# Substitutions in a minibinder against a DUF2835 protein

The target was a DUF2835 domain-containing protein from Gammaproteobacteria.

Target sequence: MQRIYRFRLELSPEQCLGYYQGIIQYVLVQAESGERVQLRAENFRAFITHNGLSGRFELTTTQHGKFVALKKIN

Starting binder sequence: MVLEILKVVKKYKKYVDLYIVNRYEFVVKSKKTGEPALDIKIKGPADYVEYTKKGKFPAKTDEEFLKILEDLLKELE

Predicted starting complex, target first:
């Protein structure tokens, strides 16, 4: 059975630069359900713009916590 | 300030992992313990670095902030 986490995330352009420079590999978010969830920063690459990153996201994992999918939601 | 924080932390990447929490906050985890060690907050007039169990280290200038950060990172080597 898959698990679903929803959270908001805001990153500055300079923080995104840290990802491209290999200094930042992880994001640590608090899901709206209350859990702390760790993701690899590479999972957010498709959502990064010149203004950084801003939005609400839905993470799907396996029941053992393995990454399945990440999508931006409203 | 974010760029300067990244430069300092890069010197210690063998010993720590840098996590983004939000636009104004990072967490540093020790690779040795796997546990959070520093909480870096950079919003507002009192920037600071918080080392677990040592309390807050507010700084008035960017130079002071970065020096405190590097001193705390050295403790994680």
């Amino acid at each position: 059975m898959q698990r679903i986490y929803r959270f908001r995330l805001e990153l500055s352009p300079e923080q995104c630069l840290g990802y491209y420079q290999g200094i930042i590999q992880y994001v640590l978010v608090q899901a709206e359900s209350g859990e702390r969830v760790q993701l690899r920063a590479e999972n957010f690459r498709a959502f990064i713009t010149h203004n950084g990153l801003s939005g609400r996201f839905e993470l799907t994992t396996t029941q053992h916590g393995k990454f399945v999918a990440l999508k931006k939601i409203n | 300030m974010v760029l300067e924080i990244l430069k300092v932390v890069k010197k210690y990447k063998k010993y720590v992992d840098l996590y983004i929490v939000n636009r104004y906050e990072f967490v540093v985890k020790s690779k040795k313990t796997g546990e959070p060690a520093l909480d870096i907050k950079i919003k507002g007039p009192a920037d600071y670095v918080e080392y677990t169990k040592k309390g807050k280290f507010p700084a008035k200038t960017d130079e002071e902030f970065l020096k405190i950060l590097e001193d705390l990172l050295k403790e994680l080597e």

All structures and effects on binding described here were predicted computationally, and none was measured.

## The first helix and the loop between the first two strands

The first trial was R23L. Binder R23, in the loop after the first strand, lay against target E10 and S12, and its backbone hydrogen-bonded to target Q15 and to the backbone of E10. Predicted affinity was essentially unchanged, so the starting design remained the current lead. The leucine rested on target E10, L11 and S12 without those hydrogen bonds, and the added packing may have offset their loss.

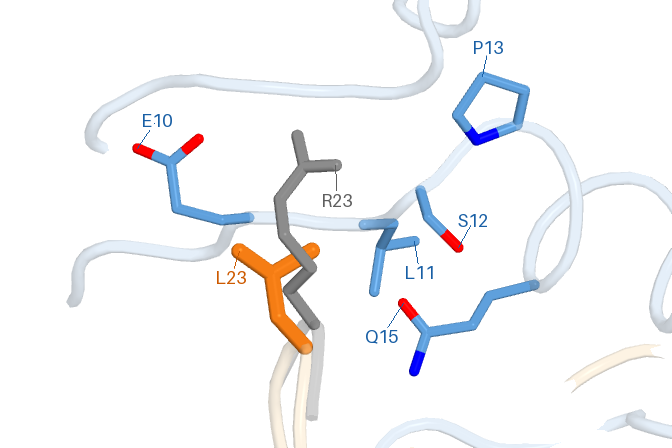
Binder R23L beside target E10, L11, S12 and Q15, with the old side chain in gray, the new one in orange and target residues in blue. Only one of the repeated predictions is pictured each time, with dashes for its possible hydrogen bonds; the discussion ignores those that don't recur across predictions.

Next came V2M, at the start of the binder's first helix, where the valine touched target E14 and Q15. Predicted affinity decreased, and the valine stayed. Methionine reached the same residues, but binder L6 lost contact with target G18, while binder V27 picked up target L28. The longer side chain probably shifted the way the helix sat.

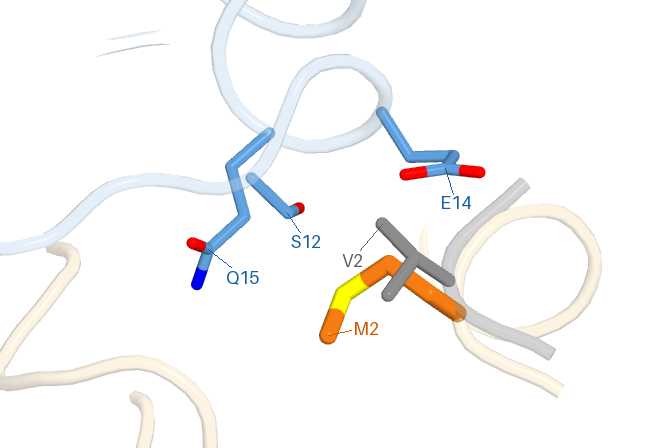
Binder V2M near target S12, E14 and Q15.

V2L replaced the same valine, beside target E14 and Q15, with leucine. Predicted affinity was far lower than for the current lead, and the binder could not be placed reliably on the target. Taken with the methionine result, this suggested that the site suited a short, β-branched side chain, although there were no contacts to show why leucine cost so much.

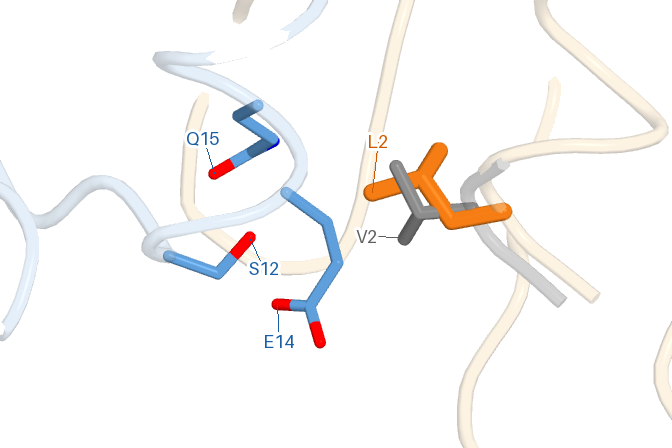
Binder V2L with target S12, E14 and Q15.

## The strand pairing and its flanks

Y19F removed a hydroxyl from the binder's first strand, which paired with a strand of the target. The tyrosine had lain across target Y26, L28 and Q38 and hydrogen-bonded to Q38. The substitution was computed to be about neutral and was not kept. Phenylalanine preserved the packing without the hydrogen bond, which implied that the hydroxyl contributed little.

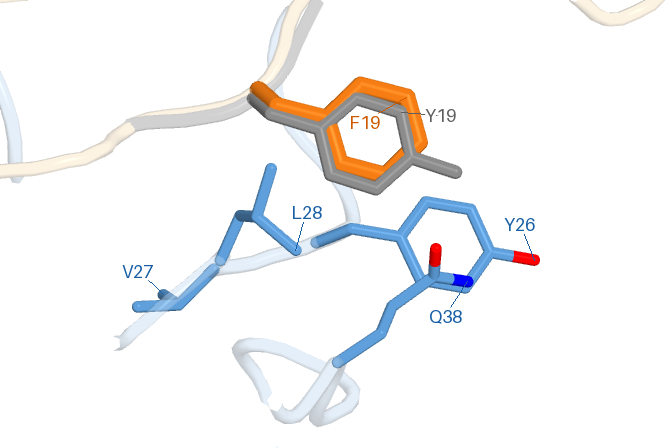
Binder Y19F beside target Y26, V27, L28 and Q38.

Y19L/F26Y changed that same tyrosine together with binder F26, a second-strand residue that leaned on target Q15. Predicted affinity increased, and this variant became the current lead. Binder L19 still covered target Y26, L28 and Q38, though without a hydrogen bond, and the binder's new Y26 both touched target Q15 and hydrogen-bonded to it. Binder V21 and V27 also met target L28, and binder R23 met target L11. A polar partner for the glutamine may have helped, as may a closer fit around the smaller leucine, but neither substitution was tested alone.

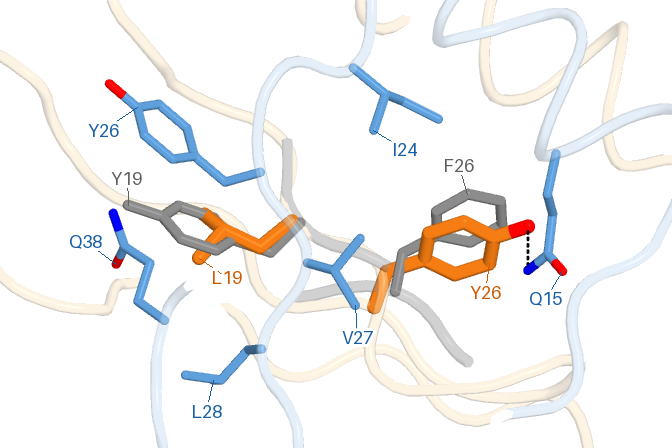
Binder Y19L/F26Y with target Q15, I24, Y26, L28 and Q38.

L18R put a charged residue in place of the first-strand leucine that touched target I24. It was computed to be strongly unfavorable and was discarded. No dependable bound arrangement emerged. A likely explanation is that arginine made a poor partner for the isoleucine, since burying a charge against a nonpolar surface is costly.

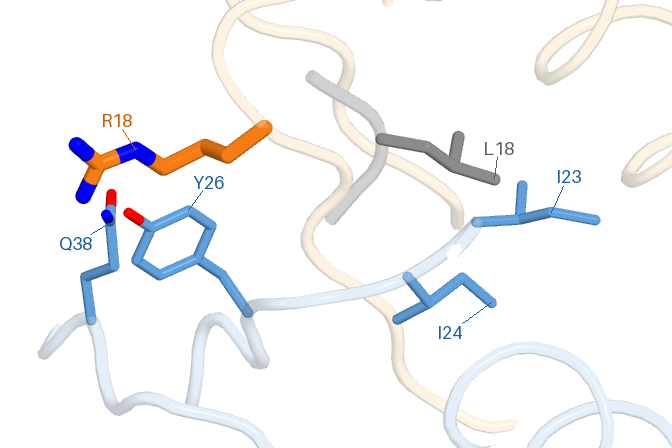
Binder L18R, laid onto the earlier design's pose, near target I23, I24, Y26 and Q38.

Y26T/K29Q altered the binder's second strand, where Y26 had packed against and hydrogen-bonded to target Q15, and K29 had hydrogen-bonded to target Q38. Predicted affinity decreased sharply, leaving the current lead in place. The threonine only grazed target Q15, the glutamine hardly reached target Q38, and binder V27 came away from target L28. Both replacements were probably too short for their partners, but their shares of the loss could not be separated.

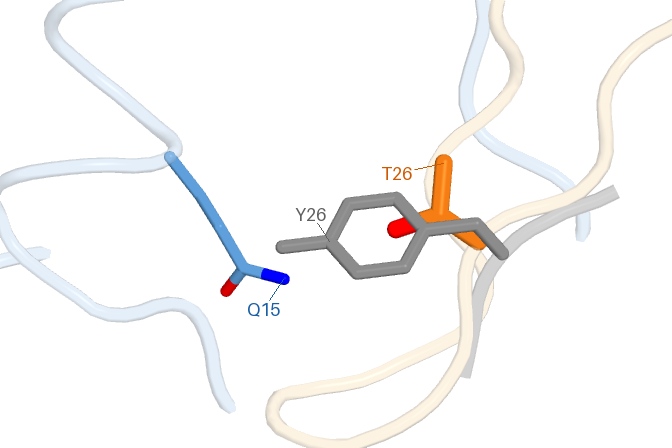
Binder Y26T next to target Q15.

## The rim of the interface and beyond

K13L changed a lysine in the loop after the binder's first helix that had made no consistent contact with the target. Predicted affinity was higher, and L13 joined L19 and Y26 in the current lead. The leucine settled against target I23, which binder L6 and K10 already touched. It seemed to extend the nonpolar cover over this loop isoleucine.

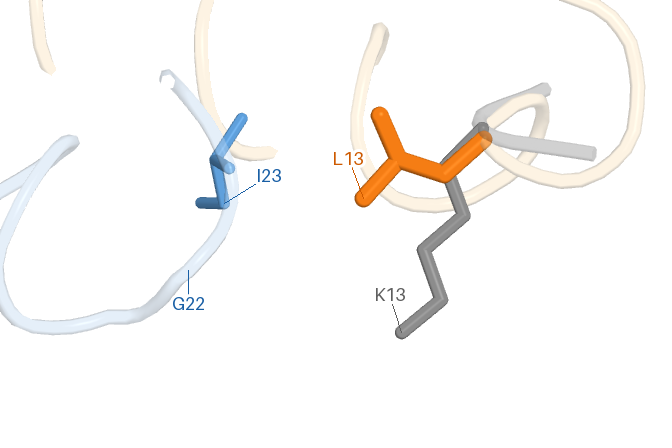
Binder K13L beside target G22 and I23.

V27I added a methyl group to the second-strand valine that rested on target L28. There was no appreciable change in predicted affinity, and valine was retained. The isoleucine merely brushed target L28 and R36. Binder L19 also lost its contact with target L28, and the backbone of binder R23 lost its hydrogen bond to target Q15. The extra bulk apparently offered nothing, though the contacts did not explain why these losses were tolerated.

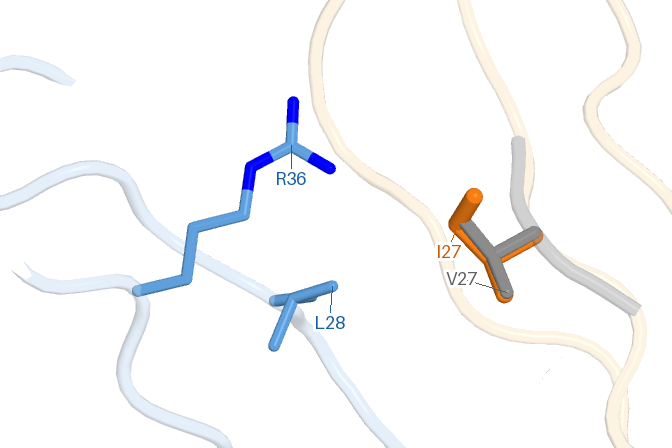
Binder V27I near target L28 and R36.

E50I lay in the binder's fourth strand, where the glutamate had no persistent contact with the target. The substitution was computed to be favorable and was carried forward. The isoleucine did not engage the target either, and the only change at the interface was the loss of the hydrogen bond from the binder R23 backbone to target Q15, so the contacts did not account for the gain. Isoleucine generally suits β-strands and might have steadied the binder's own fold.

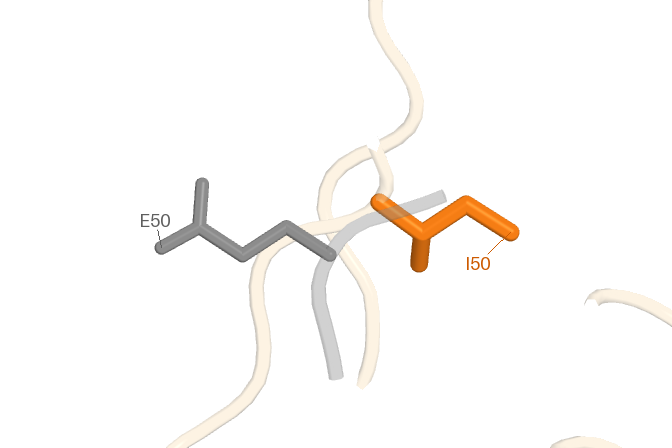
Binder E50I, with no target residue close enough to be drawn.

## The helix face and the first strand

L6G removed the helix side chain that had sat among target G18, I23 and I24. Predicted affinity was much lower, so the leucine was kept. Glycine made only glancing contact with target I23, and binder K10 and L13 both lost their hold on that residue. L6 appeared to anchor the whole cluster, and glycine may also have weakened the helix itself.

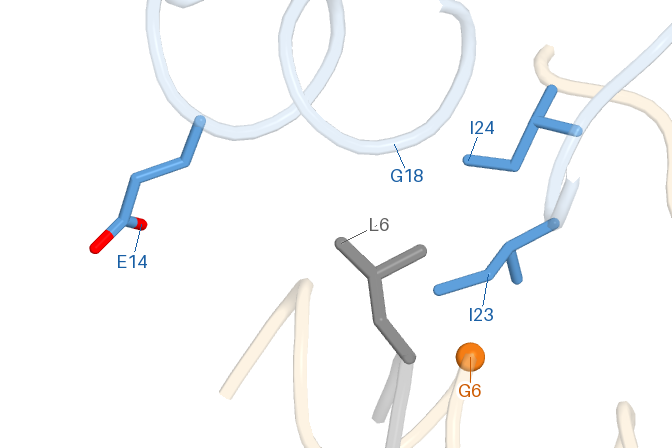
Binder L6G with target E14, G18, I23 and I24.

V2L/L19Q combined substitutions at the valine touching target E14 and Q15 and the leucine covering target Y26, L28 and Q38. The pair brought a large decrease in predicted affinity and was dropped. Binder L2 kept the valine's partners, while Q19 touched target Y26 and hydrogen-bonded to Q38 but no longer reached L28. Binder R23 lost its backbone pairing with target E10, and binder Y26 stopped packing against target Q15. Because V2L alone had been computed to be very unfavorable in the starting design, the trial said little about the glutamine itself.

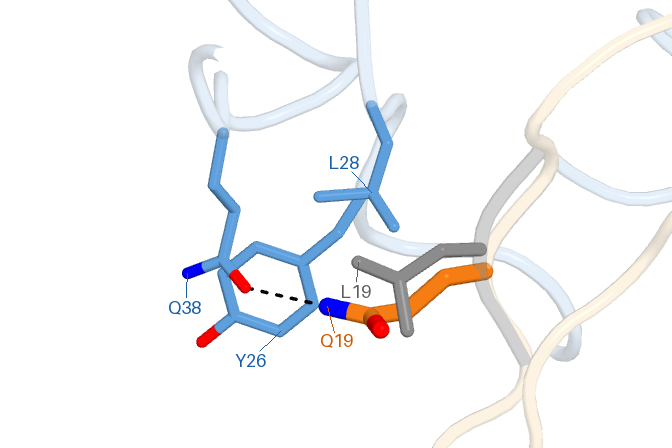
Binder L19Q beside target Y26, L28 and Q38.

L19A, made alone, shortened the same leucine over target Y26, L28 and Q38. Predicted affinity was lower, and the current lead stood. Alanine still touched target Y26 and L28 but fell short of Q38. A new backbone hydrogen bond formed between binder L18 and target Q25, yet it apparently could not make up for the surface that the larger side chain had buried.

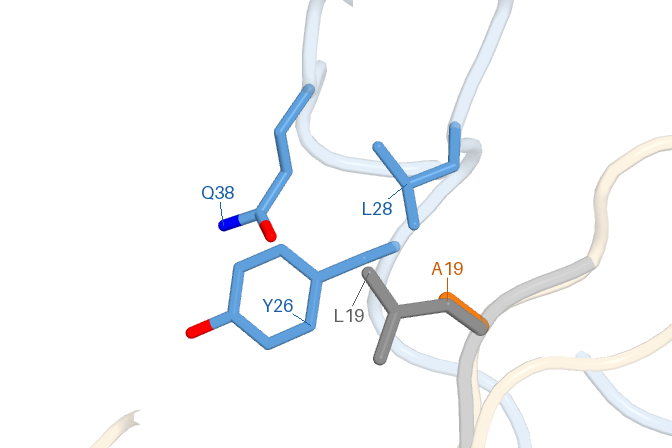
Binder L19A beside target Y26, L28 and Q38.

L6G/L19T replaced both the helix leucine at target G18, I23 and I24 and the strand leucine at target Y26, L28 and Q38. The combination was computed to be highly unfavorable and was not adopted. The binder's position on the target was too uncertain for contacts to be read. L6G could have been enough to cause the drop, which left the effect of threonine unresolved.

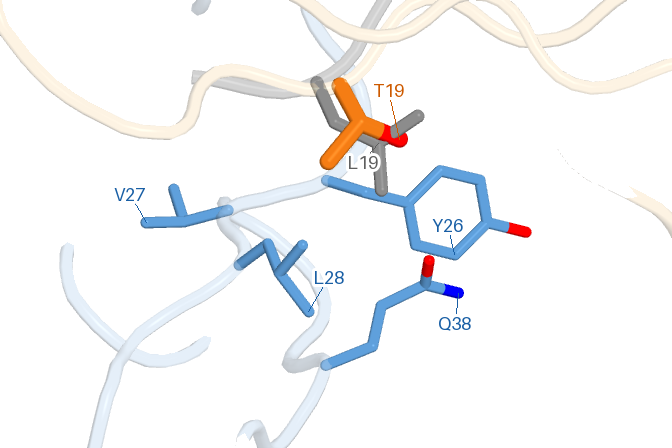
Binder L19T with target Y26, V27, L28 and Q38.

## Around target L11

R23W introduced an indole into the binder loop, where arginine now lay along target E10, L11 and S12 and paired with the backbone of E10. Predicted affinity decreased, and the arginine stayed. Tryptophan touched the same residues but lacked the backbone hydrogen bond. Leucine had lost that bond without a penalty in the starting design, so the bulk of the ring may have been the greater problem.

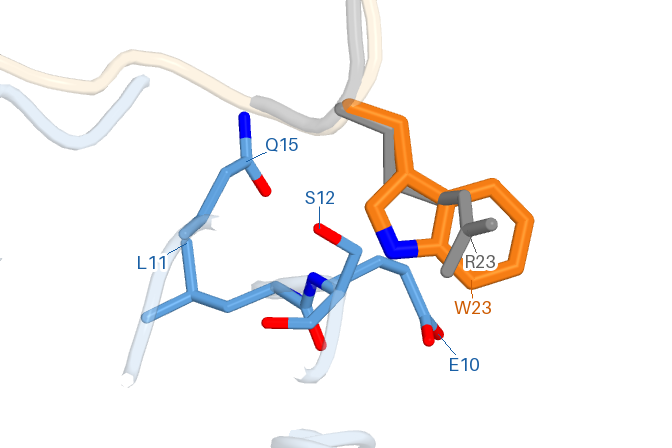
Binder R23W near target E10, L11, S12 and Q15.

I20P fell within the strand pairing. Binder I20 had contacted target L11, Q15 and I24 and formed backbone hydrogen bonds with target Y26 and L28. Predicted affinity increased, making this variant the current lead. Proline kept the contacts with target L11 and I24, traded Q15 for V27, and preserved the backbone bond to L28. The bond to target Y26 disappeared, consistent with proline's lack of an amide hydrogen. The ring's fit among nonpolar residues, perhaps helped by a stiffer backbone, seemed to outweigh that loss.

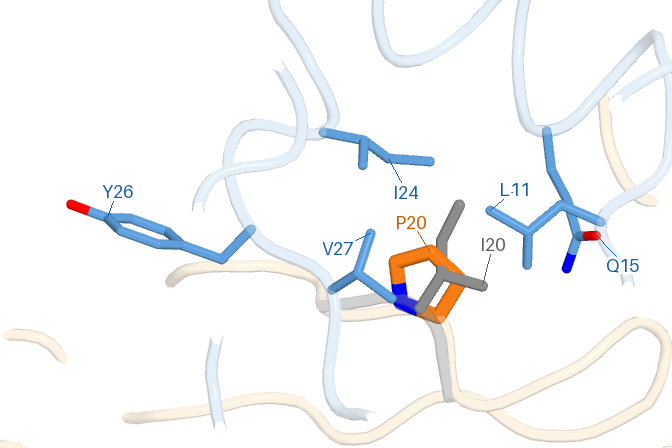
Binder I20P among target L11, Q15, I24, Y26 and V27.

## The whole interface

The best design carried K13L/Y19L/I20P/F26Y/E50I. Its predicted affinity was far higher than that of the starting design, and its interface was modelled with confidence.

Final binder sequence: MVLEILKVVKKYLKYVDLLPVNRYEYVVKSKKTGEPALDIKIKGPADYVIYTKKGKFPAKTDEEFLKILEDLLKELE

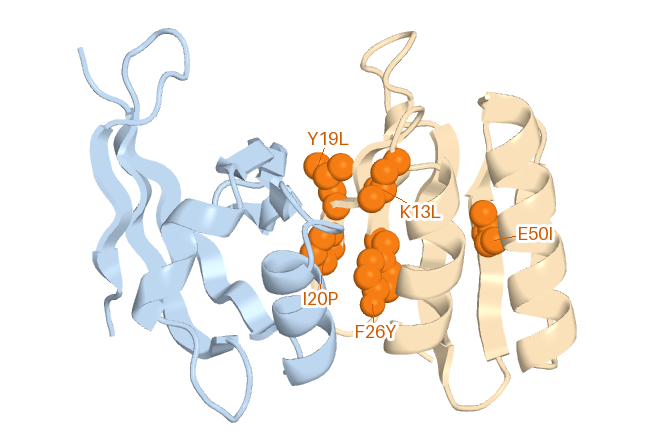
The final complex, with the target in pale blue, the binder in pale orange and side chains that differ from the start as orange spheres.

The predictions favored a binder that paired a strand with the target's backbone at L28 and covered the nonpolar surface around it. Along that strand, this meant leucine at 18 against target I24, a sizeable hydrophobic residue at 19 over target Y26, L28 and Q38, and proline at 20 among target L11, I24 and V27. On the helix side, they favored a compact valine at 2 beside target E14 and Q15, with leucines at 6 and in the adjoining loop at 13 closing around target I23.

The polar contacts of the best design included hydrogen bonds from binder Y26 to target Q15 and from binder K29 to target Q38, although those binder positions were only ever changed in combinations. Binder E25 also formed a salt bridge with target R36, which no trial probed. Arginine and leucine were comparable at binder position 23, as were valine and isoleucine at 27, and isoleucine was preferred to glutamate at 50, away from the interface.

The predictions argued against longer side chains at binder position 2, glycine at 6, arginine at 18, alanine at 19, tryptophan at 23, and shortening 26 and 29 together.